Designing a minibinder against ureidoglycolate lyase

The target is ureidoglycolate lyase from Alphaproteobacteria, possibly just one domain of it. Its binding site combines strands with neighboring loops, and an 83-residue minibinder meets it with two helices.

Target sequence: MTVLTPIPLTADAFAPYGHVLALPTGPSRVDYSAFSQNLRGAAAQVCFRTSMTMPSPMPLVTRTMERHEFSSQAFLPVDVARYLVLVAPHGEDGRPDPEQLTLFLAKGDQGVSYNANVWHHPMTVLDRPAVFATVMFLDGGEKDEEFVDLPHDVTMTLGRARMPRVMLKPEPL

Starting binder: MREDLRELRRNRREMKFVLEQFELHVEMFLENFEEAKGDDEEREELIDEFLRILRMLGDQAEFIIANAKETVKRIREELKKLR

Predicted starting complex, target first:
């Protein structure tokens, strides 16, 4: 049973998993293209989407991790307050390592680009609905995304003020 | 059509997750509310927080249902083209 409180999203801390997409603060262009990875080449096409994600209450319990083995995935905030990013490195069996989970708190002026093959939880939005623009490479096959369950529940929380005294059920429904 | 199936599977996973969060938060409220017996101010705060949580989870469920309805609509349109 693992309980995580987020650390601030910074480029240094996120570096094993990808890149922080800081919005420009002056009269300049920022080019994130060097962070994009297409490991399928011509078989895949760029997918450029916007999506809306509803906010989640805290605490939030999950076992779900996903990856996009052959593509980076960039999330650029269009209209975002705060959100959480949960990542894990590969364990020895290639699944997400349940002992090395890291939870980040991101602000609405920070995007992320996951490197290809990085285990992550779907974006967890806070405060109000969020709109992201996303960029990735897809070929339409089943391996465009992969979901696995961690061997135990992970609880995401922002602080103890609203922490339950009963942490987790043994099994989700 | 393959993309539609993937979206429906995502919606199923998301709805299961929302319902699990509903159950968790109901259990947490019941325990916290009993623990706060005799403390009217804390009980009122617990009720207010629980109402906010219920609204958020309800909104998530409605959003998932709306997405699923849009996917069904796209499937129906695709089927018309096959006839």

The binder's first helix runs past the target's P59, L60, V61 and T62, reaching R49 and F147 toward one end and R165 toward the other. Its second helix covers the target's M52 and the loop from M54 to P57. All structures and outcomes here are computed rather than measured, so every verdict on binding is a prediction from a modeled interface. Each design is made from the running best, initially the starting binder, and compared with it.

1. Can you tell whether H to I at position 25, with L to M at position 57, improves or worsens binding? It is predicted to worsen it greatly. In the running best, the binder's H25 rests on the target's P59 and hydrogen-bonds to its backbone, while L57 on the second helix touches the target's P57. The new design cannot be placed reliably on the target. Isoleucine's side chain cannot make that hydrogen bond, a plausible cause, though either change could be responsible.

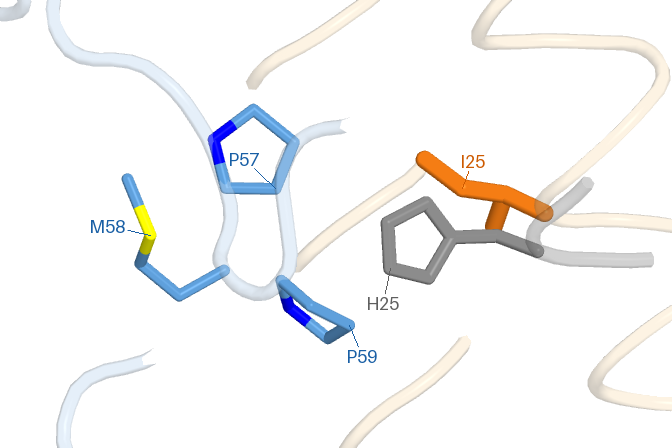
H to I at position 25 near the target's P57, M58 and P59, with the old side chain gray, the new one orange and target residues blue. Only one of the repeated predictions is pictured each time, with dashes for its possible hydrogen bonds; the text goes by what most predictions agree on, which may be fewer bonds.

2. Is L to P at position 24, with E to L at position 35, expected to enhance or reduce affinity? It is expected to do neither, so the running best stays. On the first helix, proline keeps leucine's contact with the target's V61 and adds M167, despite its tendency to strain helices. Position 35 trades a salt bridge to the target's R165 for a glancing touch, suggesting that the bridge contributes little.

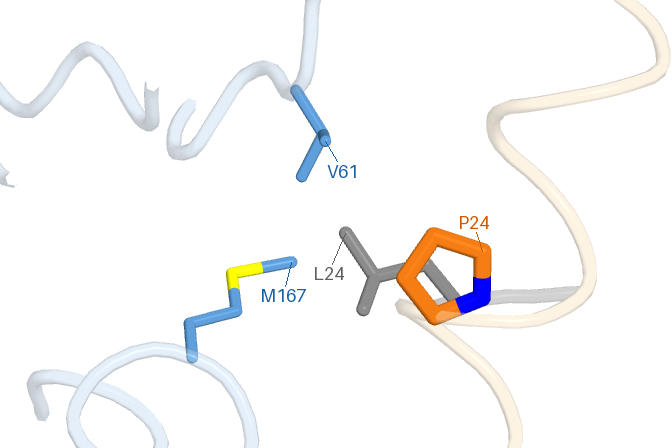
L to P at position 24, beside the target's V61 and M167.

3. Should you worry that R to P at position 13, with E to V at position 49, might wreck binding? Yes, binding is predicted to be far worse. The binder's R13 lies against the target's F147, whereas proline finds no lasting contact and may also distort the first helix. Position 49, on the second helix, has no steady partner before or after, so suspicion falls mainly on the proline.

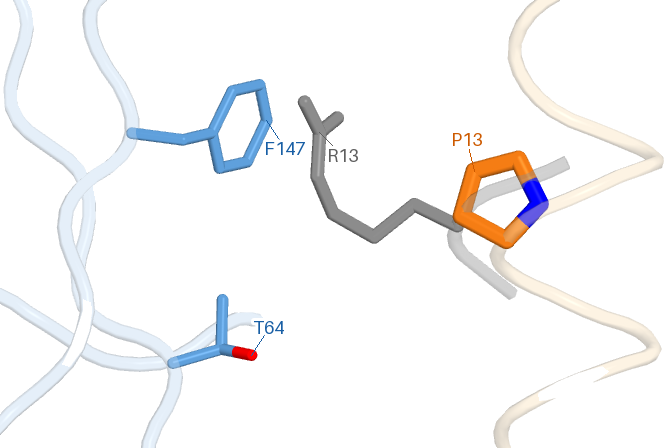
R to P at position 13, with the target's T64 and F147.

4. Does R to L at position 13, with E to Q at position 35, weaken or strengthen the association? In the model it does neither, and the changes are dropped. Leucine still meets the target's F147, so that ring may need only a nonpolar surface, which arginine's long stem also offers. Q35 gives up the bridge to the target's R165. Elsewhere, the binder's R2 gains a hydrogen bond to the target's G140 backbone, and its F17 leaves the target's T62.

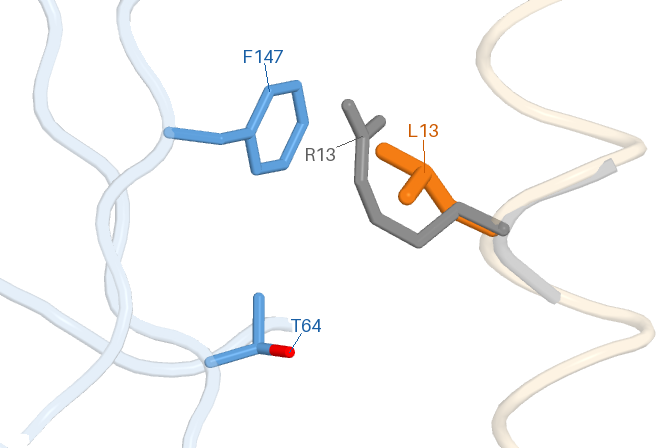
R to L at position 13, with the target's T64 and F147.

5. Does E to A at position 23, with D to E at position 59, improve or worsen binding? Neither; the prediction looks neutral, and the running best stands. On the first helix, A23 loses the salt bridge to the target's K169 and only grazes L168. On the second, either acid at position 59 just brushes the target's M54. This bridge also seems dispensable, perhaps because water competes well for both charges.

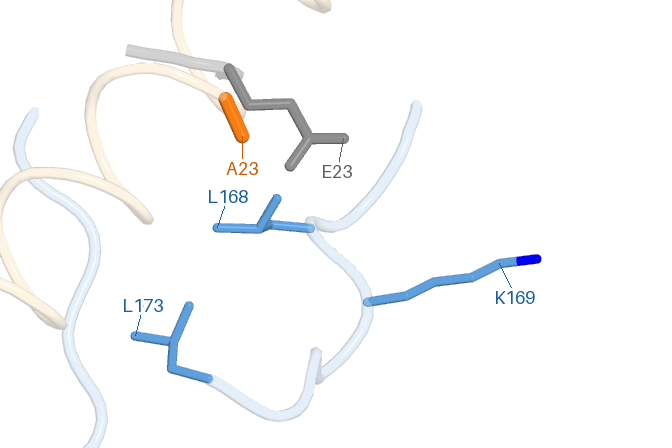
E to A at position 23, near the target's L168, K169 and L173.

6. Is H to E at position 25, with M to S at position 56, expected to raise or lower affinity? It is expected to lower it sharply. No trustworthy bound arrangement emerges. Glutamate removes the ring and hydrogen-bond donor facing the target's P59, and serine is probably too short to cover the target's P55, S56 and P57 as methionine does. Either loss could explain the result.

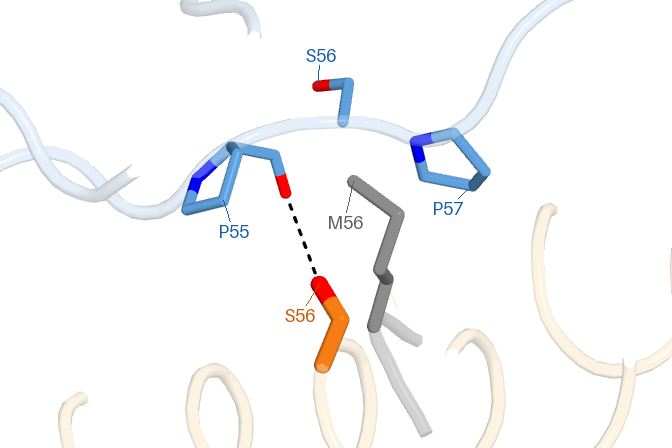
M to S at position 56, beside the target's P55, S56 and P57.

7. Is there reason to fear that N to D at position 32, with E to D at position 35, will spoil binding? No, predicted binding is about the same, and the starting binder remains the running best. Position 32 holds no steady contact in either form, and the shorter D35 loses the target's R165. Once more, that salt bridge appears optional.

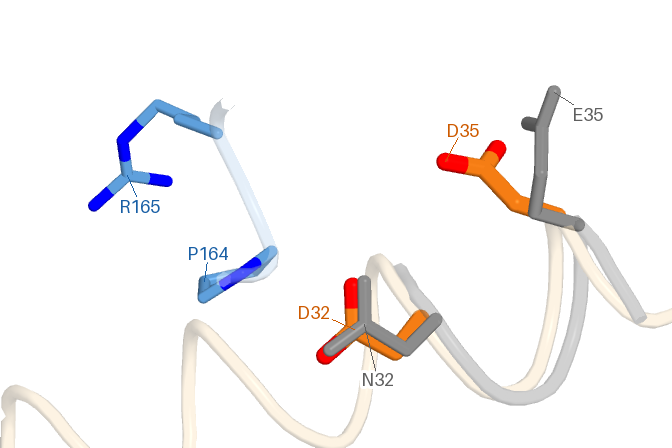
N to D at position 32 and E to D at position 35, near the target's P164 and R165.

8. Does E to M at position 20, with Q to N at position 21, weaken or strengthen the association? It strengthens it in the model, and this design becomes the running best. Where E20 hardly reaches the target's K169, M20 settles against the strand residues V61 and T62. N21 keeps glutamine's contact with the target's L60 and hydrogen bond to the V61 backbone, and now also presses against V61. The binder shifts, bringing its L24 onto the target's P59 and its F63 off the target's M52. Added nonpolar contact beside a preserved hydrogen bond probably helps, though the two changes cannot be separated.

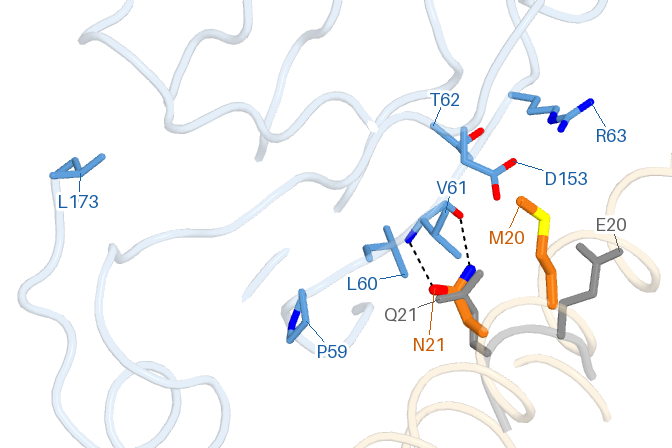
E to M at position 20 and Q to N at position 21, with target residues including L60, V61 and T62.

9. Can you tell whether R to N at position 13, with H to Y at position 25, helps or harms binding? It is predicted to harm it. N13 exchanges the target's F147 for a hydrogen bond to T64. Y25 keeps histidine's interactions with the target's P59, adds a hydrogen bond to the M58 backbone, and touches P57 and M167. Other contacts form elsewhere, but the binder's L24 and M28 both leave the target's P59. The contacts do not clearly explain the decline, although the lost packing may outweigh the gains.

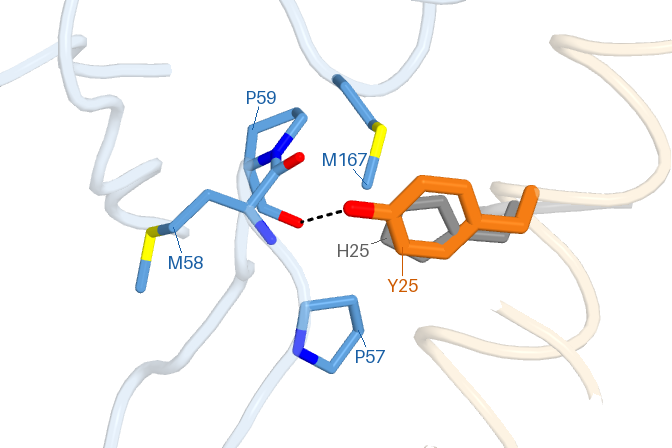
H to Y at position 25, among the target's P57, M58, P59 and M167.

10. Would you expect N to L at position 21, with E to V at position 45, to enhance or reduce affinity? A large reduction is predicted. Leucine still touches the target's L60 but loses both the packing and the backbone hydrogen bond at V61. The binder moves, gaining contacts with the target's R162, R165 and V166 while its M20 leaves the target's V61 and its L24 leaves the target's P59. Position 45 has no lasting contact either way, so the missing hydrogen bond is the likeliest cause.

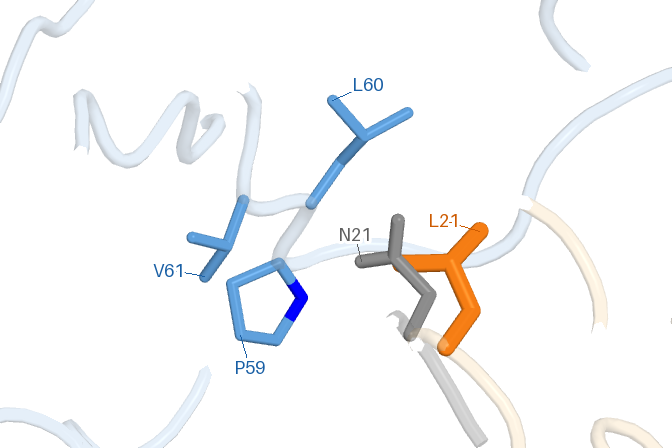
N to L at position 21, beside the target's P59, L60 and V61.

11. Should you worry that I to A at position 53, with Q to H at position 60, might wreck binding? No, it is predicted to enhance it, and both changes join the running best. On the second helix, the smaller A53 still touches the target's P57. H60 trades glutamine's hydrogen bonds to the target's P55 backbone and S56 for contact with M54. The binder's E3, L24 and F63 pick up the target's R49, L60 and M52, respectively, while H25 no longer rests against the target's P59. The helices may sit more comfortably, but neither change alone can claim the gain.

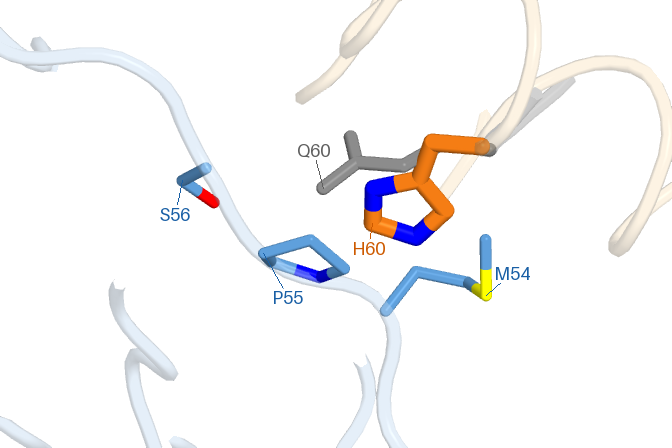
Q to H at position 60, with the target's M54, P55 and S56.

12. Does L to R at position 24, with E to Q at position 31, loosen or tighten the association? It is predicted to do neither, so the running best stays. L24 nestles among the target's P59, L60, V61 and P164, whereas arginine forms a salt bridge with D153, which may compensate. Position 31 goes from touching the target's P164 and hydrogen-bonding to the R165 backbone to simply leaning on R165.

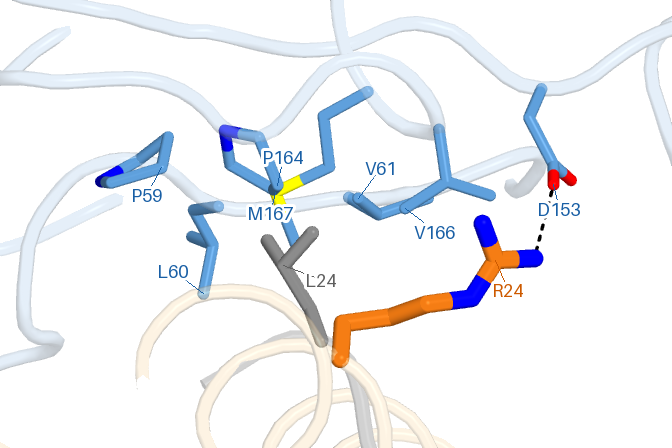
L to R at position 24, with target residues including P59, V61, D153 and P164.

13. Does H to Q at position 60, with V to L at position 72, improve or worsen binding? Neither; it looks neutral in the model and is not kept. Glutamine leaves the target's M54 and recovers its hydrogen bonds to the P55 backbone and S56, while position 72 has no steady partner in either form. The two residues seem interchangeable at position 60, which hints that A53 matters in design 11.

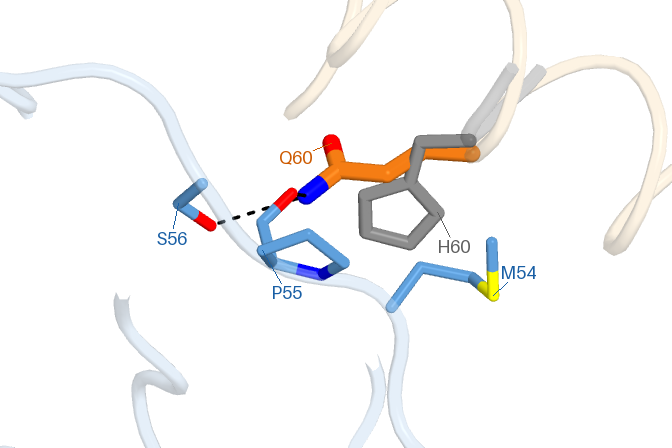
H to Q at position 60, with the target's M54, P55 and S56.

14. Is A to I at position 53, with F to M at position 63, expected to enhance or reduce affinity? It is expected to reduce it. Isoleucine touches the target's P57 as alanine does, while M63 keeps the target's M54 but loses M52. Despite some new contacts elsewhere, the binder's E3, L24 and H60 lose the target's R49, L60 and M54, respectively. This undoes much of design 11, perhaps through extra bulk at position 53, though losing the broad aromatic ring could also matter.

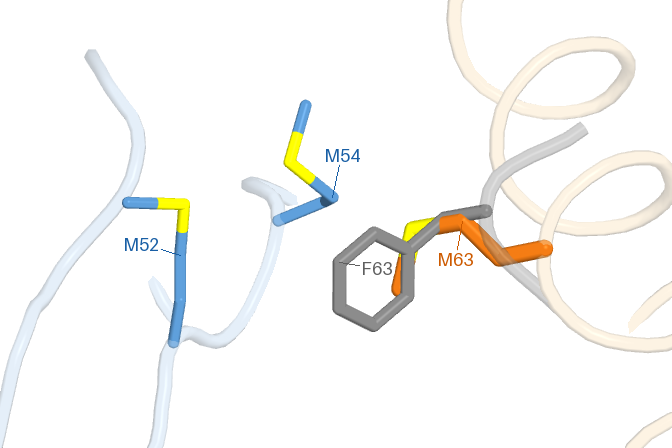
F to M at position 63, beside the target's M52 and M54.

15. Does L to Y at position 24, with E to Q at position 31, weaken or strengthen the association? The modeled association stays about the same, and the changes are not kept. Tyrosine retains the target's P59, V61 and P164 but loses L60. Q31 preserves glutamate's contact with the target's P164 and hydrogen bond to the R165 backbone, and also leans on R165. Keeping most of the contacts may explain the even result.

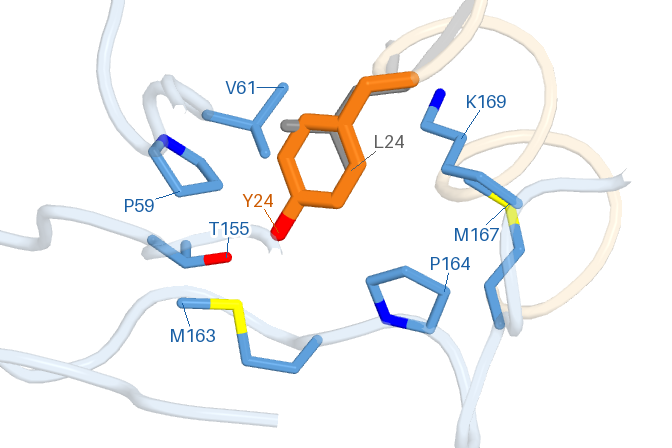
L to Y at position 24, with target residues including P59, V61 and P164.

The best overall is design 11, which is predicted to bind better than the start and has a confidently modeled interface. It carries E to M at position 20, Q to N at position 21, I to A at position 53 and Q to H at position 60.

Final binder: MREDLRELRRNRREMKFVLMNFELHVEMFLENFEEAKGDDEEREELIDEFLRALRMLGDHAEFIIANAKETVKRIREELKKLR

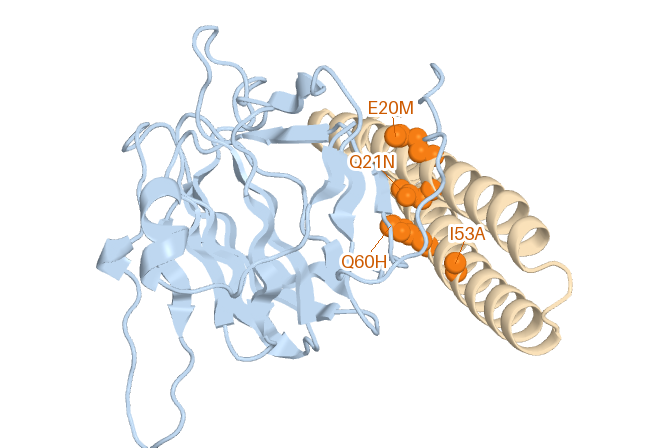
The whole final complex, with the target pale blue, the binder pale orange and side chains that differ from the start shown as orange spheres.

On the binder's first helix, the predictions favor hydrogen bonds to the target's backbone with nonpolar packing around them. That means an amide at position 21 and methionine at 20 facing the target's V61, histidine at 25 facing its P59, and arginine or leucine at 13 against its F147. On the second helix, they favor alanine at 53 and methionine at 56 against the target's P57, histidine or glutamine at 60, and phenylalanine at 63 across the target's M52 and M54.

Binder positions 24 and 31 appear tolerant, and the salt bridges from 23 and 35 appear optional. Because the changes come in pairs, each preference is an inference. With that caution, the predictions argue against proline at 13, a purely nonpolar side chain at 21, replacing H25, shortening M56, and combining more bulk at 53 with loss of the ring at 63.